# Editing a nanobody against an Apatococcus guanylate cyclase domain-containing protein

The target is a guanylate cyclase domain-containing protein from Apatococcus, possibly a single domain of it. The site is a group of helices and adjoining loops, with hydrophobic, polar and basic side chains.

Target sequence: MGSRGASVRSVTMAVLYARHAPGTLKASVMGLVDDEVTLVMTDIEGSTSLWEWNDKVMDQALTIHDSILRSMLGKHYGFEVTTEGDAFTMVFHDAIDAVHWALATQIALLQAPWPSPLLEHPKACEEWYEGEDGSHLLFRGIRVRMAINTGKPSCVSAHKVTRQLEYSGSVVELTEALTSLPSGGQVMLGALAAERVAGRLRDIVLMSSHKRRRLDAMRHVLVSGDISLLDGS

Starting nanobody (VHH): QVQLVESGGGLVQAGDSLRLSCAASGRTFDILFMGWFRQAPGKERERVASIYIAGGGTDYADSVKGRFTISRDNAKRTLYLQMNTLKPEDTAVYYCAAFLTDGNWYWGQGTQVTVSS

Predicted complex (target, then binder):
């Protein structure tokens, strides 16, 4: 039984993770601790005022947002659970995959082809940080807040009619509560999620060496508990 | 991983039409967005026209609205820019660009369009 770490995974396990959401296979089939899942919840900061400002531009922006979040999901072994307006709920087998998805998605959102009128709006314009080593882009486009939390759901099922996955229990309630704490562009990890990735932060830095400037743009990553920002600042 | 090759540039007179093509090859199924950008001498690169793959929505710079039309042939994986009623201020190097699911932008080598008065 191997580690579920991001750097080591058998071909058979990768196929199972790609095809089956967490909690939908029996533990004996997978040979893993099957009760634990990692949830990610997102929403757009200031979305109500952006919709009121210009619903045509915001509709274009939401299409870009949804495309990026969904296209990144499969690469990181994530599954969409629900989407209510701009708020996504996603689930992952491994907390490190959720963190990789979140960081890659935040970087992609910064670089995305946002409509020009959106970038003139105060809630979506470019903002730069002037550090000792130069200028770093912090915000560009819509600003998405993300919360990542790990725990055991009390139930996992598929809705009889819609086939939509349903996760329940304190892990869901706690992740919802965490989602309101970060600002747009920030990723907050709950304590258990942070614990699961803490010994693996070196893997994140090494894997992204050619993306060092992108990691600087993620200076707003927050961690619940004792662990500070993932960029090590 | 994706290659973009522009063609169709050249020297034309004011009022003429020209059609640019951009052939995409490689990991083309990962493309989220394509567009045409241009850079005139001494100026910054600017967006001319764009198309969102997942909806076909288009966007144009104000300076080209009504004169330029962007389109895409999904079967041939080719992006087009139909440029009508060309003006000397349209003179620039035109670049095809794509934004992929890996979060990166990819650019063609550019094709020169020169509009003489």
């Amino acid at each position: 039984m191997g580690s579920r770490g991001a750097s080591v995974r058998s071909v058979t396990m990768a196929v199972l993770y790609a095809r089956h959401a967490p909690g939908t296979l029996k533990a004996s089939v997978m040979g893993l601790v099957d009760d634990e899942v990692t949830l990610v919840m997102t929403d757009i900061e200031g979305s109500t005022s952006l919709w009121e400002w210009n619903d045509k531009v915001m509709d274009q922006a939401l299409t870009i947002h949804d495309s990026i979040l969904r296209s990144m999901l499969g690469k990181h072994y994530g599954f969409e659970v629900t989407t209510e307006g701009d708020a996504f709920t996603m689930v992952f087998h491994d907390a490190i995959d959720a963190v990789h998805w979140a960081l890659a998605t935040q970087i992609a959102l910064l670089q995305a082809p946002w409509p020009s009128p959106l970038l003139e709006h105060p809630k979506a314009c470019e903002e730069w940080y002037e550090g000792e080593d130069g200028s770093h882009l912090l915000f560009r486009g819509i600003r998405v807040r993300m919360a990542i939390n790990t725990g055991k759901p009390s139930c996992v099922s598929a809705h009889k009619v819609t086939r939509q996955l349903e996760y329940s229990g304190s892990v869901v309630e706690l992740t919802e509560a965490l989602t309101s704490l970060p600002s747009g562009g920030q990723v907050m990890l709950g304590a258990l999620a942070a614990e699961r990735v803490a010994g693996r932060l070196r893997d994140i830095v090494l894997m992204s060496s050619h993306k060092r400037r992108r990691l600087d743009a993620m200076r707003h990553v927050l961690v619940s508990g004792d662990i500070s920002l993932l960029d090590g600042s | 991983q994706v290659q973009l090759v522009e063609s169709g540039g050249g020297l034309v007179q004011a009022g003429d039409s020209l059609r640019l093509s951009c052939a995409a090859s490689g990991r083309t199924f990962d493309i989220l967005f394509m567009g045409w950008f241009r850079q005139a001498p001494g100026k910054e690169r600017e967006r001319v026209a764009s198309i969102y793959i997942a909806g076909g929505g288009t966007d144009y710079a104000d300076s080209v609205k009504g004169r330029f039309t962007i389109s895409r042939d999904n079967a041939k994986r080719t992006l087009y820019l139909q440029m009508n009623t060309l003006k000397p201020e349209d003179t620039a190097v035109y670049y095809c660009a794509a934004f992929l699911t890996d979060g990166n932008w990819y650019w063609g080598q550019g094709t020169q369009v020169t509009v003489s008065s």

All structures and binding outcomes here come from computation, not measurement. Residues are numbered sequentially along each chain, not by an antibody scheme. Each trial edits the template, the best design so far.

## Trial 1: L32E and T101E

The predicted outcome of L32E with T101E is a loss in target engagement. In the template, CDR1 Leu32 rests against target Ile68, and CDR3 Thr101 against target Ser71. The variant cannot be placed reliably. Burying carboxylates near a hydrophobic residue may be costly, but neither edit can be blamed alone.

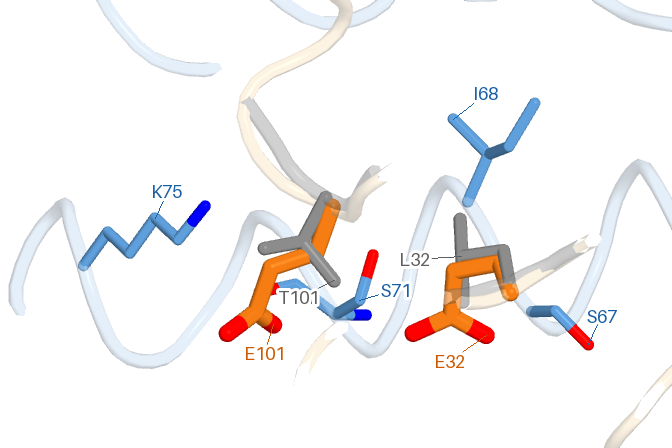
L32E and T101E are laid onto the earlier pose, with old side chains gray, new ones orange, and target Ser67, Ile68, Ser71 and Lys75 blue. These views use one predicted model apiece and draw its polar contacts as dashes; a bond that most other predictions lack is treated as absent in the text.

## Trial 2: L32F and D59Y

In the model, L32F with D59Y appears to compromise binding. Aromatic rings replace Leu32, beside target Ile68, and CDR2 Asp59, which grazes target Pro115 and Ser116. No dependable pose emerges, so crowding at either position is only a guess.

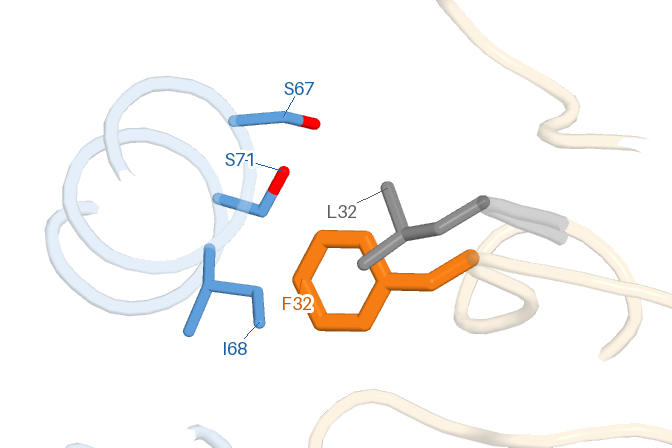
L32F is shown with target Ser67, Ile68 and Ser71.

## Trial 3: G57F and D59L

The predicted effect of G57F with D59L is that binding gets stronger. In CDR2, Gly57 has no lasting contact, whereas Phe57 lies against target Gln60, Thr63 and Ile64. Leu59 turns the aspartate's glancing contact into packing with target Pro113, Ser116 and Leu119.

Elsewhere, binder Phe33 reaches target Ile68, and framework Arg47 gains hydrogen bonding to target Gln111. Covering nonpolar surface plausibly explains the gain, though each edit's share is unknown. Both enter the template.

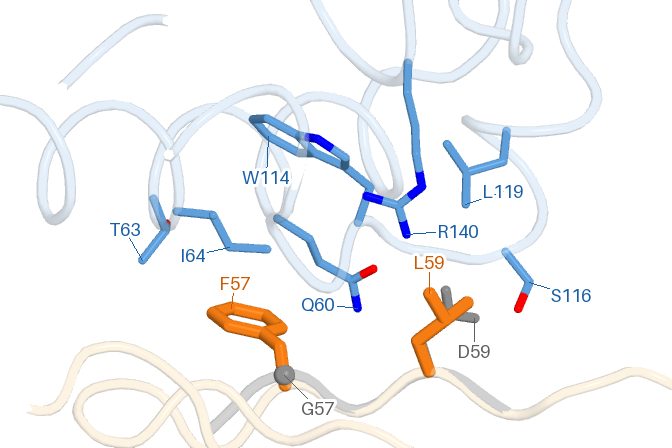
G57F and D59L are shown near target Gln60, Thr63, Ile64, Ser116 and Leu119, with the old binder laid onto the new pose.

## Trial 4: M34L

The M34L change seems to hurt predicted binding. Neither side chain at this CDR1 position keeps contact with the target, so contacts do not explain the loss. Methionine may support the loop from within.

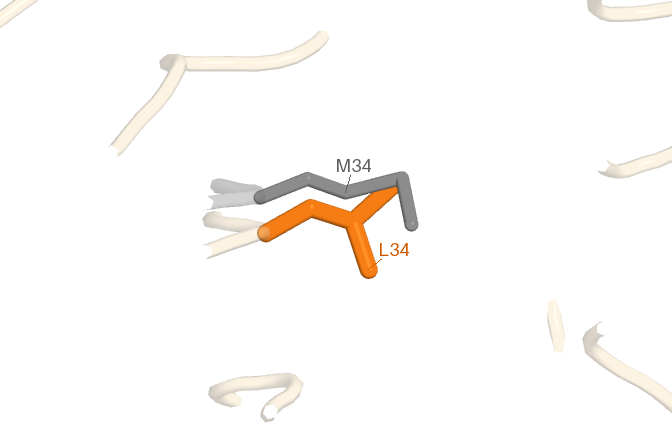
M34L is shown with no target residue close enough to draw.

## Trial 5: L100T and N104D

As far as modelled binding goes, L100T with N104D is beneficial. CDR3 position 100 has no persistent contact before or after. Asp104, unlike the asparagine, brushes target His210 and Arg214.

In CDR2, Ser50 now meets target Pro113, while Leu59 trades target Leu119 for Trp114 and Pro115. Attraction to the arginine or this shifted packing could contribute, but the edits are not separated. Both are carried forward.

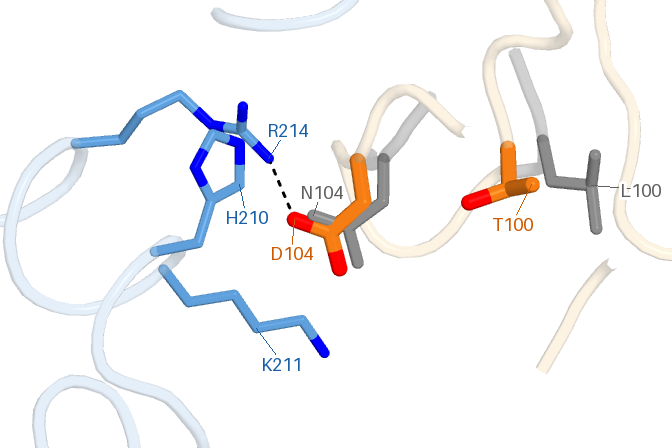
L100T and N104D are shown with target His210, Lys211 and Arg214.

## Trial 6: W105Q

The computed effect of W105Q is strongly unfavorable for binding. CDR3 Trp105 both presses against target Gln111 and hydrogen-bonds to it, while the variant has no trustworthy placement. Glutamine can still form hydrogen bonds, which suggests that the broad indole ring matters.

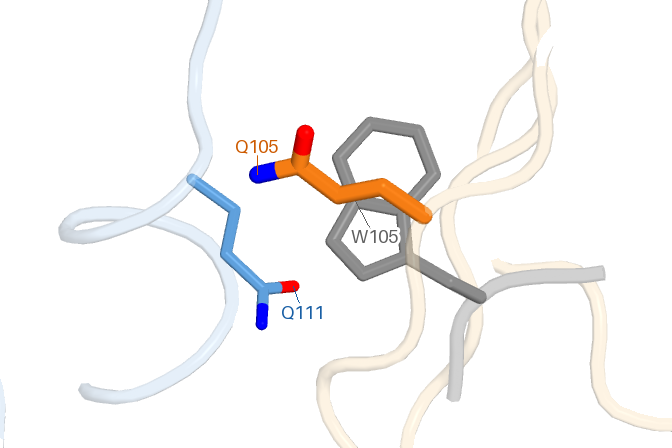
W105Q is shown with target Gln111.

## Trial 7: D104Q

The predicted outcome of D104Q is an improvement in engagement. Binder Asp104 skims target His210 and Arg214, and Gln104 sits just as lightly against target Lys211 and Arg214. These faint contacts do not explain the gain, but a negative charge here appears unnecessary. Gln104 joins the template.

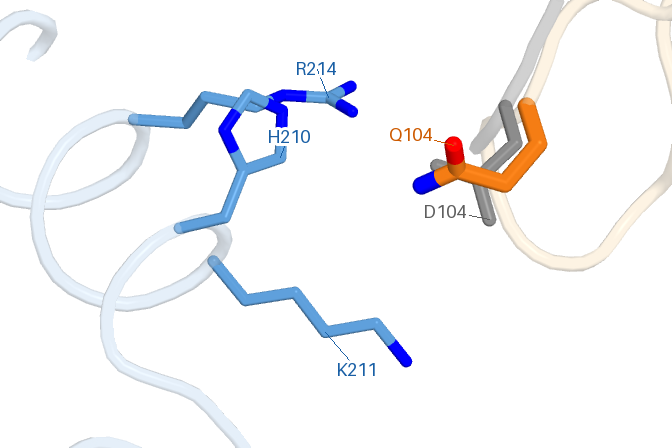
D104Q is shown with target His210, Lys211 and Arg214.

## Trial 8: A54Y

In the model, A54Y appears to be neutral. CDR2 Ala54 only just reaches target Ser67 and Ser71. Tyr54 packs against both and against target Arg70, and its backbone hydrogen-bonds to Ser67.

Binder Tyr52 and Phe57 pick up target Ala112 and Thr63, respectively, but Leu59 loses target Pro113. Added contact need not improve a design, and the template keeps alanine.

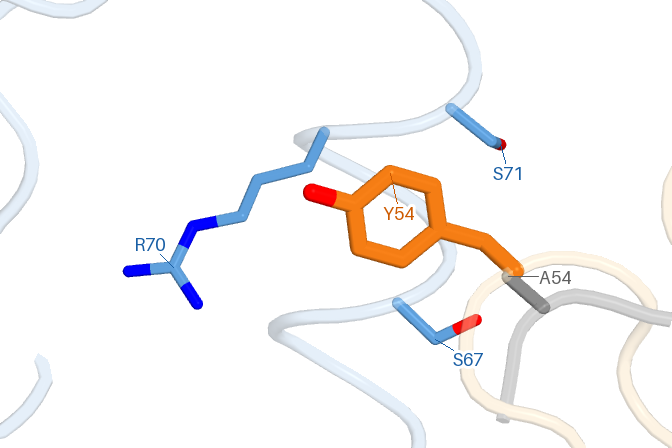
A54Y is shown with target Ser67, Arg70 and Ser71.

## Trial 9: W105N

The expected effect of W105N is that binding gets much weaker. The binder gives up the ring that engages target Gln111 and finds no convincing pose. As with glutamine, a small amide seems unable to stand in for tryptophan's packing surface.

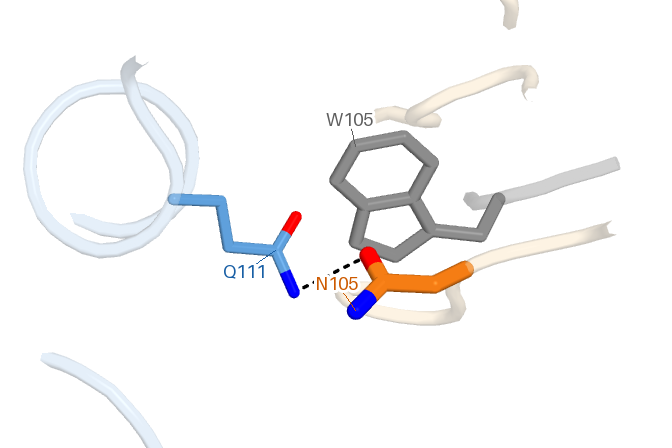
W105N is shown with target Gln111.

## Trial 10: F33E

The F33E change seems to hurt predicted binding badly. CDR1 Phe33 covers target Gln111, Ala112 and Pro113, where a helix runs into a loop. With glutamate, the pose is uncertain. Aromatic rings pair well with proline, whereas a carboxylate would probably shed water here with little compensation.

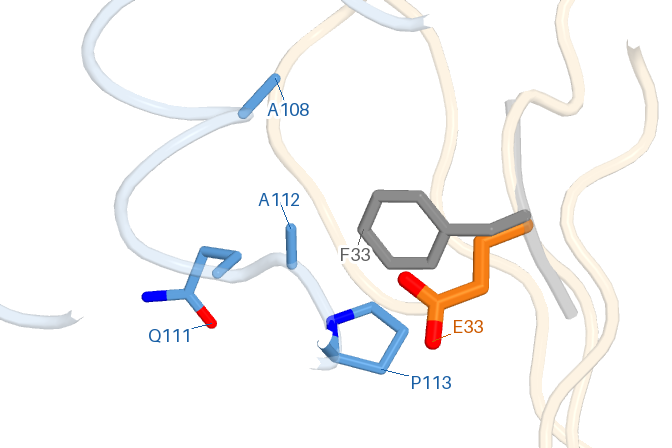
F33E is laid onto the earlier pose beside target Ala108, Gln111, Ala112 and Pro113.

## Trial 11: L32V

As far as modelled binding goes, L32V is neutral. By now, binder Leu32 merely grazes target Ser71 and Ala108. Val32 nestles against target Ile68, Ser71 and Met72, and binder Asp30 adds packing with target Lys75. A smaller aliphatic residue seems tolerated without advantage, so Leu32 stays.

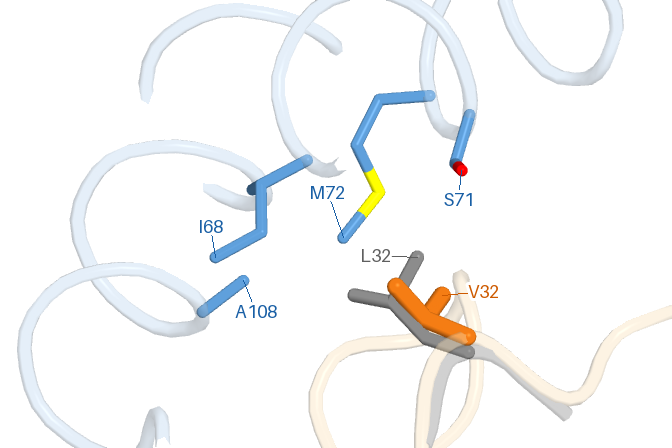
L32V is shown with target Ile68, Ser71, Met72 and Ala108.

## Trial 12: L32Y and G103Y

The computed effect of L32Y with G103Y is highly unfavorable for binding. Leu32 touches the target only lightly, while the backbone of CDR3 Gly103 hydrogen-bonds to target Arg214. The variant has no reliable pose. Tyrosine might crowd either position or disturb a turn that needs glycine.

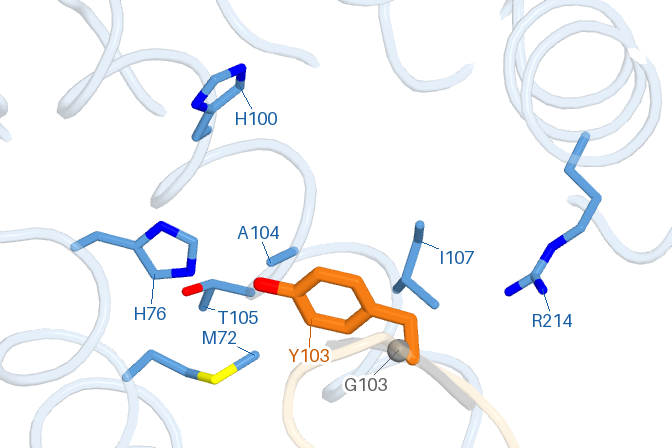
G103Y is laid onto the earlier pose near target Met72, His76, Ala104, Ile107 and Arg214.

## Trial 13: D30Q and L32S

The predicted outcome of D30Q with L32S is a large loss in engagement. CDR1 Asp30 forms a salt bridge with target Lys75, which neutral glutamine cannot reproduce, and serine removes hydrophobic bulk from binder position 32. Either could matter, and the variant's placement is too uncertain to say more.

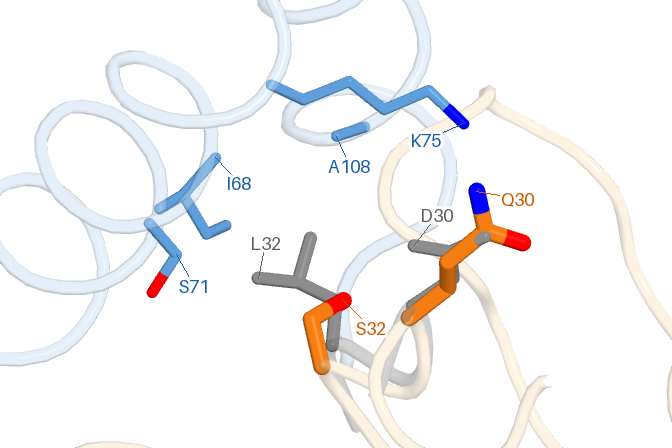
D30Q and L32S are laid onto the earlier pose beside target Ile68, Ser71, Lys75 and Ala108.

## Trial 14: F99R

In the model, F99R appears to compromise binding severely. CDR3 Phe99 sits on target Ile107, Ala108 and Gln111. The variant takes a different pose, in which Arg99 hydrogen-bonds to target Gln111 but also lies against target Arg140. Lost hydrophobic packing and repulsion between the arginines probably outweigh the new bonds.

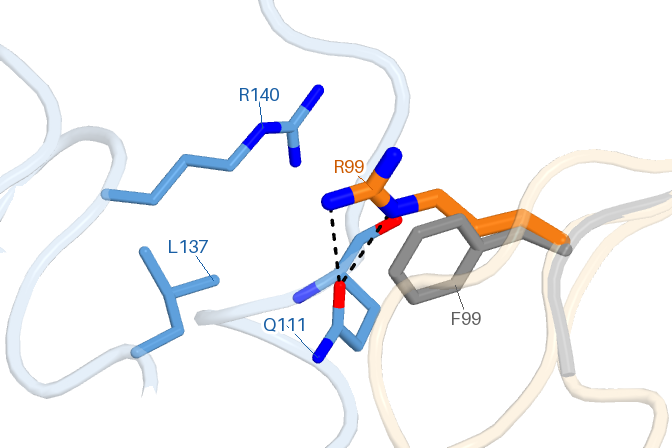
F99R is shown near target Gln111, Leu137 and Arg140, with the old binder laid onto the new pose.

## Trial 15: F33L and L59V

The expected effect of F33L with L59V is that binding gets far weaker. Together, binder Phe33 and Leu59 cover the target from Gln111 to Pro115. Both replacements are hydrophobic but smaller, and no clear pose results. Size and shape may therefore matter at one or both positions.

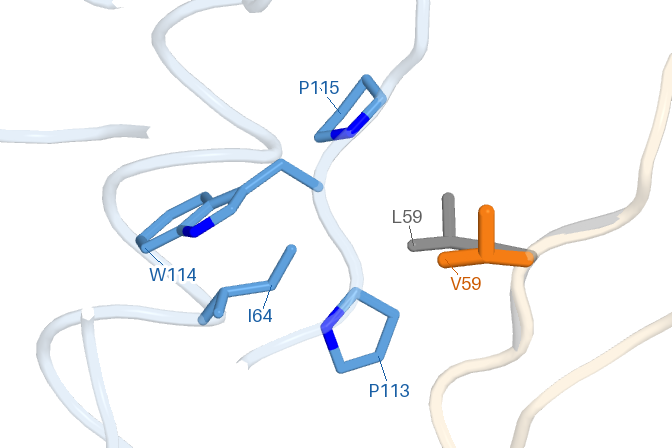
L59V is laid onto the earlier pose beside target Ile64, Pro113, Trp114 and Pro115.

## What this target wants

The best design is the template from trial 7, carrying G57F, D59L, L100T and N104Q relative to the start. It is predicted to bind far better, and its interface is modelled with confidence.

Final sequence: QVQLVESGGGLVQAGDSLRLSCAASGRTFDILFMGWFRQAPGKERERVASIYIAGGFTLYADSVKGRFTISRDNAKRTLYLQMNTLKPEDTAVYYCAAFTTDGQWYWGQGTQVTVSS

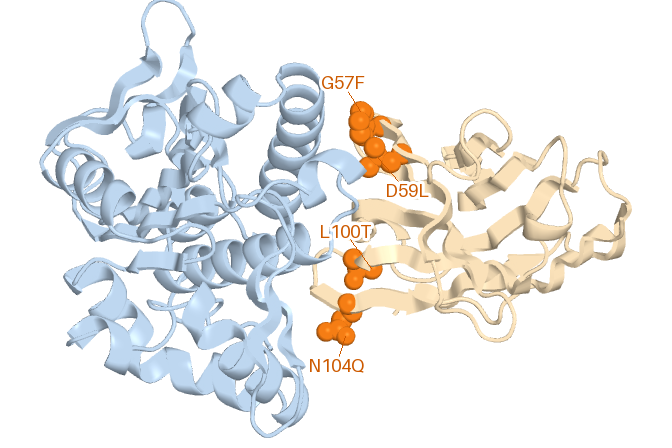
The final complex shows the target in pale blue and the binder in pale orange, with side chains that differ from the start as orange spheres.

The predictions favor aromatic and hydrophobic cover over the target stretch from Ile107 to Pro115, supplied by binder Phe33, Leu59, Phe99 and Trp105, the last also hydrogen-bonding to target Gln111. Binder Tyr52 and Phe57 extend that cover to the helix around target Ile64. They also favor keeping acidic Asp30 opposite target Lys75 and Gly103 beside target Arg214, though both are changed only in paired edits.

The edits to avoid are charges at binder positions 33 and 99, amides at 105, leucine at 34, and shrinking 33 and 59 together. Position 32 accepts leucine or valine, tyrosine at 54 brings no predicted gain, and glutamine is favored over aspartate at 104 despite the basic target residues nearby.